# Fitting a minibinder to a polar face of an HPF/RaiA protein

A surface rich in arginine, histidine and small polar side chains is comfortable in water. A binder that covers it has to replace the hydrogen bonds it displaces while finding enough nonpolar surface to grip. That is the problem posed by this site on an HPF/RaiA family ribosome-associated protein from Thermomonosporaceae.

The target sequence: MPGTVPEQFDIQVTATTDVAQDDVRRAHEIVTRVLAHAPRPVLHVSVTLSVHHDPAVPRPNLVSLRVDLNGVPVNAHAAAASMQEAIGLAGTRLRARMESSVQRRDTFRKTPRHAGTTGKGDRR

The starting design, a 64-residue minibinder: SNFYDGFEDVMHDPKSGIFILINEERGMALIPNPDGTSKVVFIKDLTPEERELFDRLYEEDILQ

The two are predicted to dock like this:
């Protein structure tokens, strides 16, 4: 059992019974690939694959990716006409949102404060 | 093209496993019923329980 760094991702995959095992493996692979470039330690990953059963819904394949980047949640979800497409879209969104998190150094430690009085921004 | 076109934003509640889809243009949400069917409702007409869940997930998943 590795007692080392958390770079081995703690990934929980949940899939309904009508999700193919190839799609489960593909989702795990894509998430692992995206997270290999994560800018912070990945503490937990939750992957959910589900199929919406209403036949009128044109994009019934649902993917949720929830990532704990060292205490900061980064979530990316998708719906698509095929599970393969939904997995790909969710992975692309996850990568983009992780890249955005790099631009927010130390922001997860700050409580957002509404300035409220925006007319005073010209001095200090 | 389908009357479900425009339901592009996706929210997910990890505790219940529910997915909610949003049509921002029409102000509608697609929400699963307990019996496995779905309903399309106006977001303004959500019940208090649905509103609480919707607002929390919207903050976490859409406004992130």
């Amino acid at each position: 059992m590795p007692g080392t760094v958390p770079e081995q991702f703690d990934i929980q995959v949940t899939a309904t019974t009508d999700v193919a095992q190839d799609d489960v493996r593909r989702a795990h692979e894509i998430v692992t690939r995206v997270l290999a470039h994560a800018p912070r330690p990945v503490l937990h990953v939750s992957v959910t694959l589900s199929v919406h059963h209403d036949p009128a819904v044109p994009r019934p394949n649902l993917v949720s990716l929830r990532v704990d980047l060292n205490g900061v949640p980064v979530n990316a979800h998708a719906a698509a006409a095929s599970m393969q497409e939904a997995i790909g879209l969710a992975g692309t969104r996850l990568r983009a949102r992780m890249e955005s998190s790099v631009q927010r150094r130390d922001t997860f430690r700050k409580t957002p404060r509404h300035a409220g009085t925006t007319g005073k921004g010209d001095r200090r | 093209s389908n009357f479900y076109d425009g339901f592009e934003d996706v929210m997910h509640d990890p505790k219940s496993g529910i997915f909610i889809l949003i049509n921002e243009e029409r102000g509608m949400a697609l929400i699963p019923n307990p019996d496995g069917t779905s309903k399309v409702v106006f977001i303004k007409d959500l019940t208090p329980e649905e509103r609480e869940l919707f607002d929390r997930l919207y903050e976490e998943d859409i406004l992130q």

All structures here, and all verdicts on whether binding rises, falls or holds, are computed rather than measured. Each step alters the current lead, meaning the best design so far, and is compared with it.

## Around the target's H52 to R59 loop

The first step is N2V+S38F. The binder's N2 sits in a loop against target P58, and S38, on its fourth strand, hydrogen-bonds to target H52. The result is a large predicted loss, and the variant cannot be placed reliably on the target. Phenylalanine cannot keep serine's hydrogen bond and may crowd the site, but either change could be responsible.

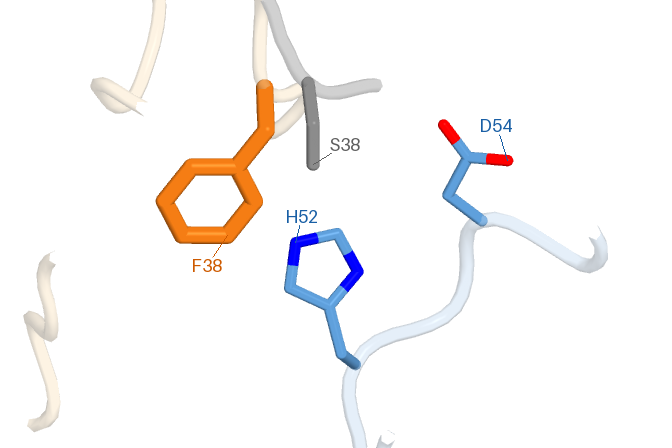
S38F is overlaid on the earlier pose near target H52 and D54, with the old side chain gray, the new one orange and target residues blue. These views use one predicted model apiece and draw its polar contacts as dashes; the text goes by what most predictions agree on, which may be fewer bonds.

F3L alters a binder loop residue that has no lasting contact with the target. It brings a predicted gain and becomes the current lead. The leucine makes no lasting contact either, so the interface offers no explanation.

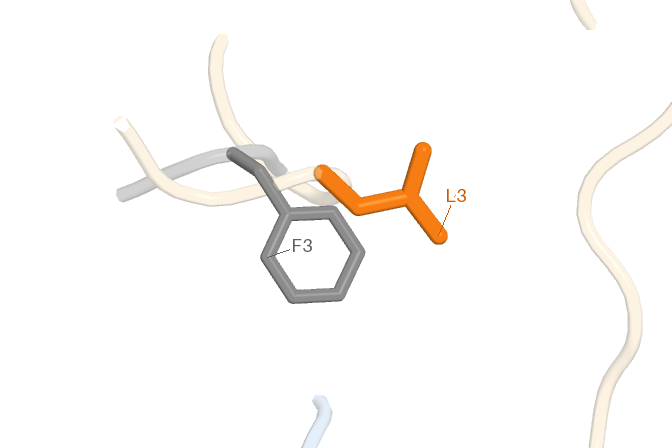
F3L is shown with the old binder overlaid on the new pose and no target residue close enough to draw.

Next comes F7Y+E25K, both in binder loops. F7 makes a backbone hydrogen bond to target R59, while E25 has no regular partner. A predicted loss follows. Y7 only grazes R59 and K25 remains unengaged, so the missing hydrogen bond is a plausible cause, though the changes are not tested apart.

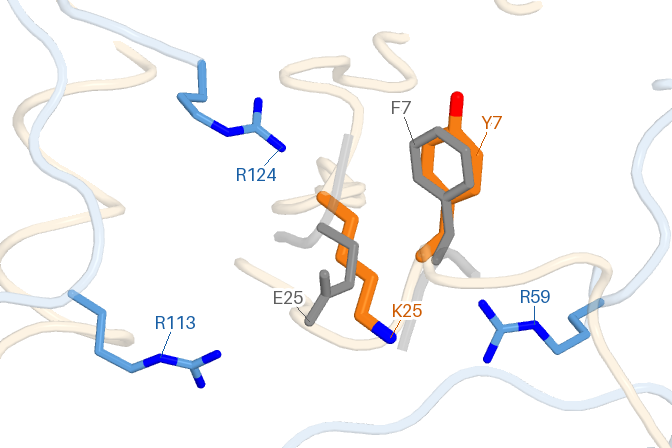
F7Y+E25K is shown with target R59, R113 and R124.

## The binder's helix and tail

Y58D replaces a helix tyrosine that brushes target P112 and R113, and the outcome is a predicted loss. D58 finds no stable partner and the binder shifts. Its D61 gives up a salt bridge with target R66 and hydrogen bonds to target N75 and H77. Despite its light touch, the tyrosine ring may help position the helix.

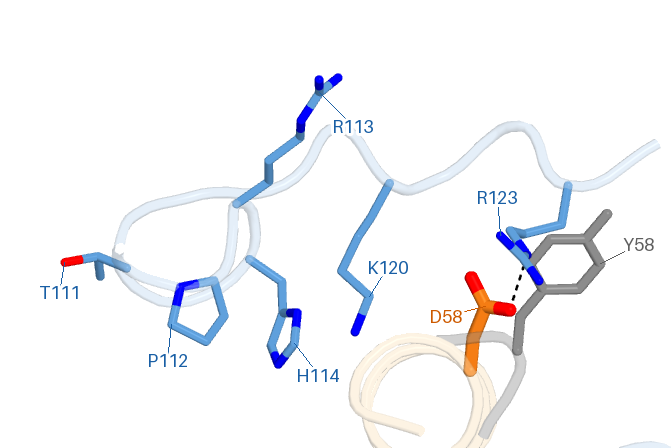
Y58D appears with target residues including P112, R113 and H114.

L30V+Q64M changes separate parts of the binder. L30, on the third strand, rests against target H52. The terminal Q64 lies against target V74 and N75 and hydrogen-bonds to the N75 backbone. The predicted loss is large. V30 no longer holds H52, and M64 settles on target P73 instead. Valine is probably too short, and methionine lacks glutamine's hydrogen-bonding amide.

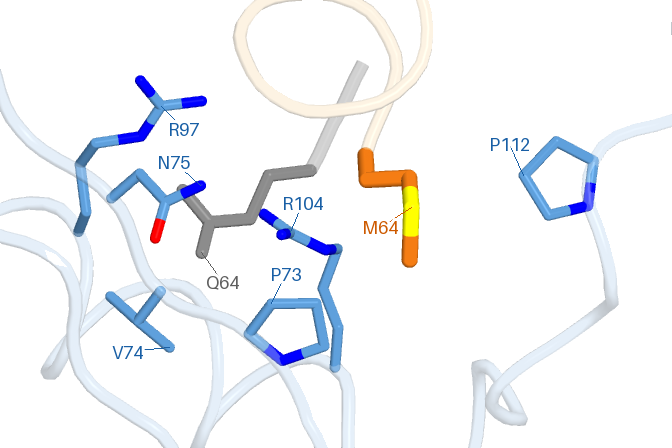
Q64M is shown among target residues including P73, V74 and N75.

L30K+Q64L revisits the same leucine on target H52 and the same glutamine on target V74 and N75. Again there is a large predicted loss, this time with no trustworthy model of the complex. Adding charge at a packing position, removing the terminal amide, or both may be to blame.

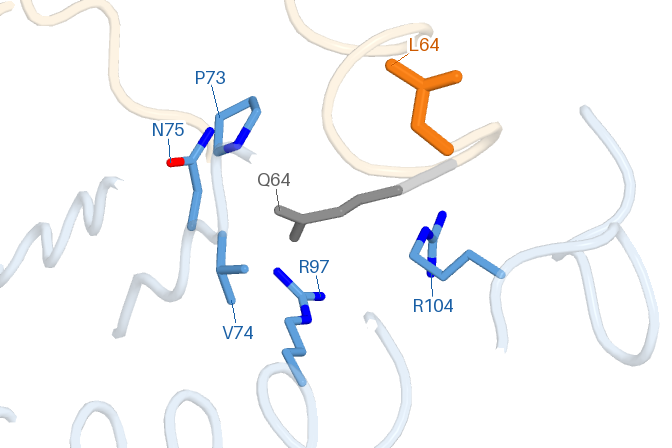
Q64L is overlaid on the earlier pose beside target P73, V74, N75, R97 and R104.

## The face of the target's sheet

The binder's F19, on its second strand, covers target T48, L62, V63 and S64. Enlarging it with F19W leaves predicted binding about level, and the current lead keeps phenylalanine. Tryptophan touches the same residues plus target S50. The patch seems to have room for a bigger ring without rewarding it.

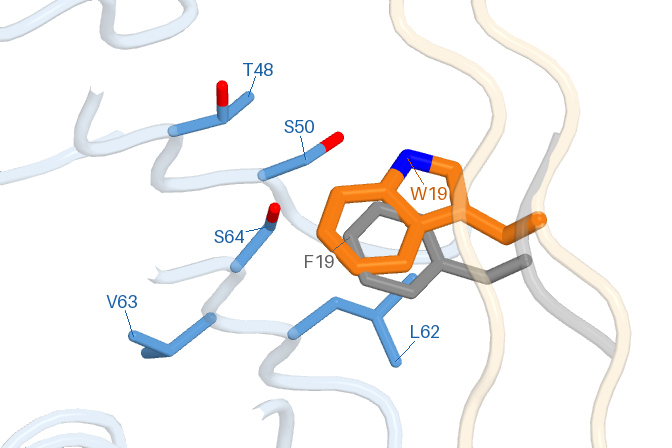
F19W is shown with target T48, S50, L62, V63 and S64.

In E8T+D61Q, the binder's first-strand E8 starts out just skimming target R59 and R93. Its helix residue D61 forms a salt bridge with target R66, hydrogen bonds to N75 and H77, and a backbone hydrogen bond to R97. Together the changes produce a large predicted loss. T8 has no lasting contact, and Q61 keeps only the bond to H77. A longer, neutral side chain probably cannot sustain the aspartate's network, although this step alone cannot assign the blame.

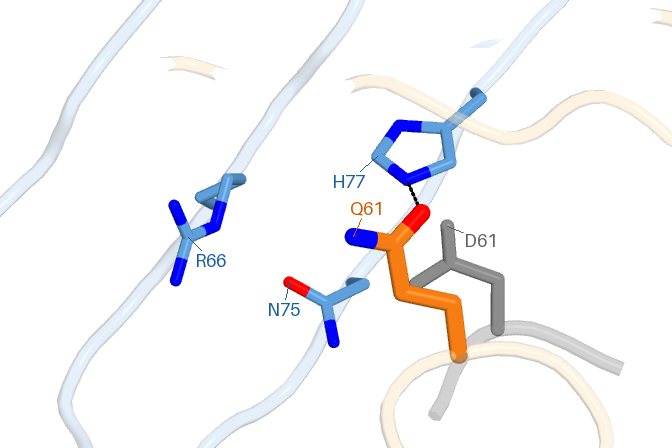
D61Q is shown with target R66, N75 and H77.

H12W replaces a first-strand histidine that lies against target T48, S64 and H77 and hydrogen-bonds to S64 and R66. This gives a predicted loss. W12 touches all of those residues but makes none of the hydrogen bonds. Elsewhere, binder S38 gains a bond to target D54 and binder F19 leaves target T48. Bulk appears to be a poor substitute for histidine's particular polar fit.

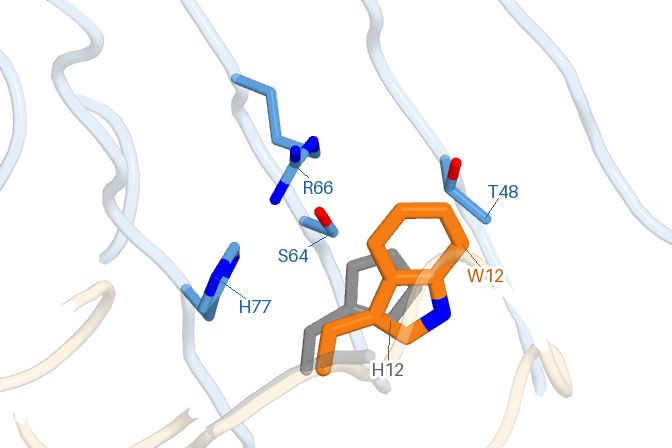
H12W is shown with target T48, S64, R66 and H77.

## The flanks of the interface

L30P+Q64G returns to the binder residues that meet target H52 on one side and V74 and N75 on the other. It ends in a large predicted loss. Neither new residue holds a contact, the binder moves, and its S38 loses a hydrogen bond to H52. Proline tends to disrupt strands and glycine has no side chain to pack, so both could contribute.

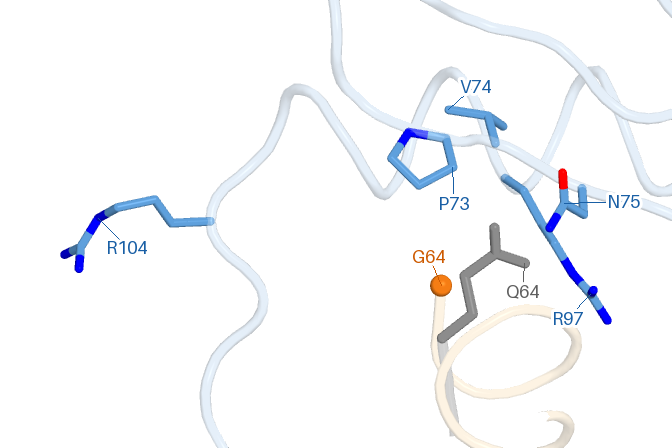
Q64G is shown with target P73, V74, N75, R97 and R104.

D5Y+E60D changes a loop aspartate with no regular target partner and a helix glutamate that grazes target N75. The pair earns a predicted gain and is carried forward. Y5 stays unengaged, but D60 forms a salt bridge with target R109. Binder E59 also meets R109, and binder Y58 meets target H114. The shorter acid may seat the helix better against this target loop, though a contribution from Y5 cannot be excluded.

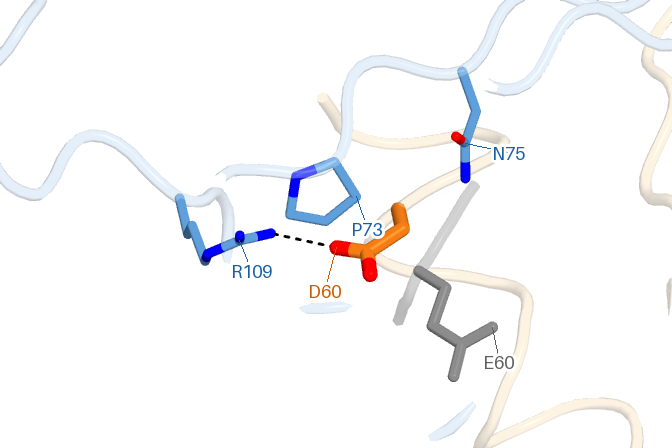
E60D is shown with target P73, N75 and R109.

Y5Q+P32L replaces that unengaged tyrosine along with a third-strand proline that only just reaches target H52. A predicted gain makes this the current lead. Q5 has no lasting contact, whereas L32 nestles against target H52, V57 and L62. Binder T37 adds a backbone hydrogen bond to H52, while some contacts lapse, including binder V10 with target A79 and binder F19 with target T48. Leucine plausibly fills a largely nonpolar patch and suits a strand better than proline, but its effect is not isolated.

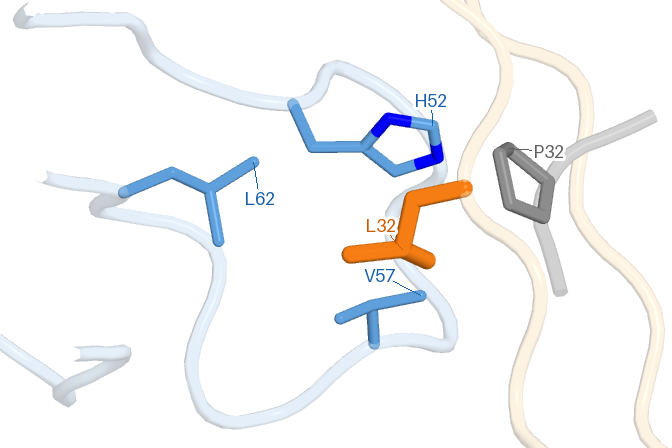
P32L is shown with target H52, V57 and L62.

Y4R+Y58V removes two binder tyrosines: Y4 lies in a loop along target A56, V57 and P58, and Y58 now rests on target P112. A large predicted loss results. R4 keeps the same neighbours, but V58 loses contact and the binder shifts. New contacts form elsewhere, yet binder F7 loses its bond to target R59, and binder D61 its links to target R66 and N75. The resemblance to Y58D suggests that the missing ring matters, though R4 may add to the cost.

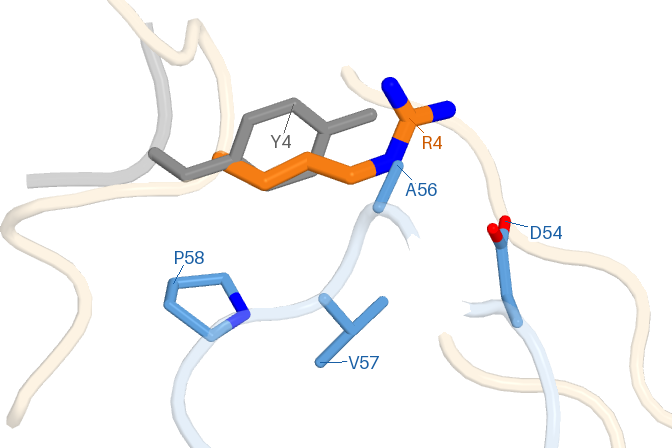
Y4R is shown with target D54, A56, V57 and P58.

D55M+Y58E stays within the binder's helix, where D55 has no regular partner and Y58 meets target P112. The verdict is a predicted loss. M55 remains free, and E58 lies against target H114. The binder moves once more, and D61 again loses its links to target R66 and N75. That pattern accompanies every replacement of Y58, supporting a positioning role for the tyrosine.

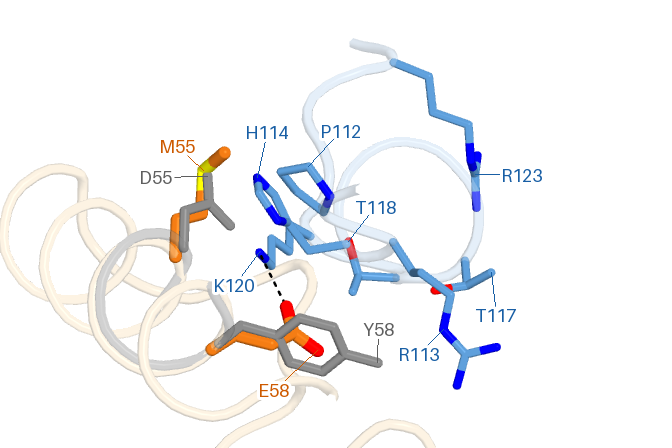
D55M+Y58E appears with target residues including P112, R113 and H114.

## The binder's strands near target R59 and R66

L21Y puts a larger side chain on the second strand, where leucine lightly touches target A79. It causes a large predicted loss. Y21 contacts target R59, L62 and A79 and hydrogen-bonds to the R59 backbone. However, binder E8 loses its salt bridge with R59, and binder Y4 leaves target V57. The ring seems to make its contacts at the expense of more useful ones.

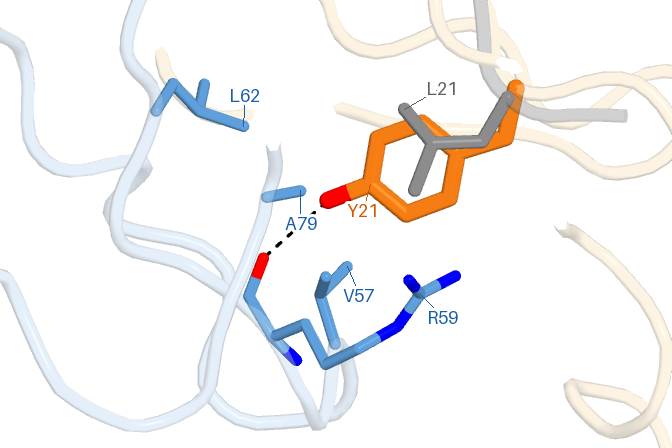
L21Y is shown with target V57, R59, L62 and A79.

E8T now appears alone, replacing a glutamate that has a salt bridge with target R59 and a backbone hydrogen bond to target R93. Predicted binding is essentially unchanged, and the current lead retains E8. Threonine keeps only the backbone bond, so the salt bridge looks dispensable and is unlikely to explain the L21Y result by itself. This also points to D61Q as the costly half of E8T+D61Q, although that pair was made in an earlier lead.

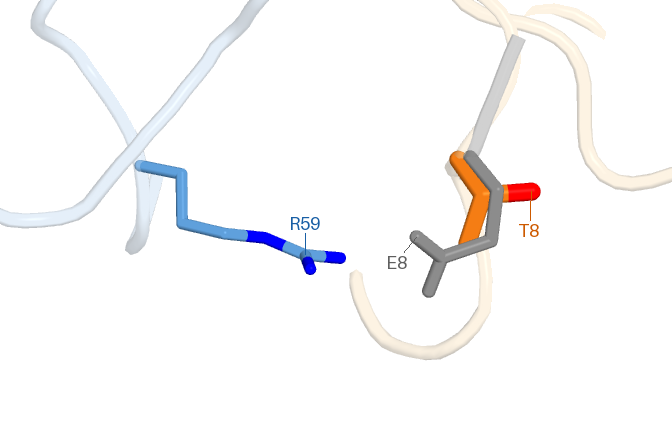
E8T is shown with target R59.

H12E+P14D brings two acids toward target R66. Binder H12 touches target T48, S64 and H77, hydrogen-bonds to S64 and makes a backbone bond to R66, while the binder's loop residue P14 leans on R66. The combination yields a predicted loss. E12 keeps most of those contacts and gains a salt bridge with R66, and D14 still touches the arginine. Meanwhile, binder D61 loses its own bridge to R66, and binder F19 leaves S64. The new charge may simply compete for an arginine that is already well paired.

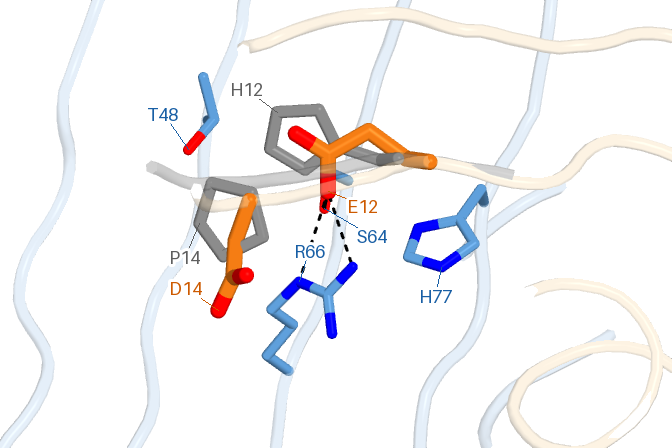
H12E+P14D is shown with target T48, S64, R66 and H77.

## The whole interface

The best design overall carries F3L+D5Q+P32L+E60D. It shows a large predicted gain over the start, and its interface is modelled with confidence.

Its sequence: SNLYQGFEDVMHDPKSGIFILINEERGMALILNPDGTSKVVFIKDLTPEERELFDRLYEDDILQ

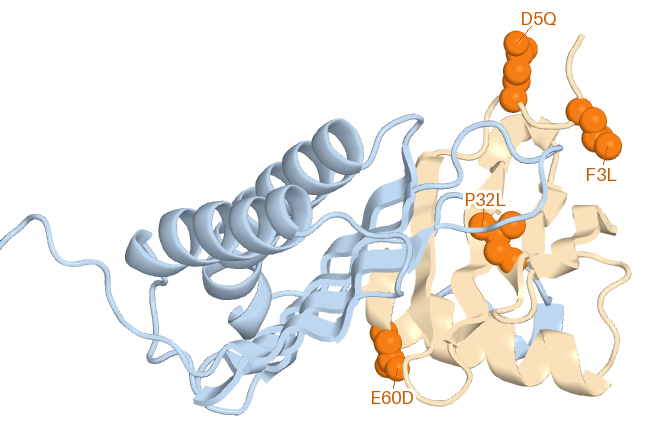
The final complex has the target in pale blue and the binder in pale orange, with side chains that differ from the start as orange spheres.

The predictions favor a precise polar centre, with binder H12 and D61 together engaging target S64, R66, N75 and H77. Around it they favor nonpolar and aromatic packing: binder V10 on target H77 and A78, phenylalanine or tryptophan at binder position 19 over target L62 to S64, binder L32 against target H52, V57 and L62, and binder Y4 along target A56 to P58.

On the flanks, they favor keeping binder Y58, apparently to position the helix, and offering an acid to target R109, a role that binder E59 fills in the final model. Binder L30 and Q64 also look worth keeping, though they are only ever changed together. The predictions disfavor a bulky ring at binder position 12 or 21, a neutral replacement for D61, and extra acids around target R66. On this surface, a new contact seems to help only when the central polar network survives it.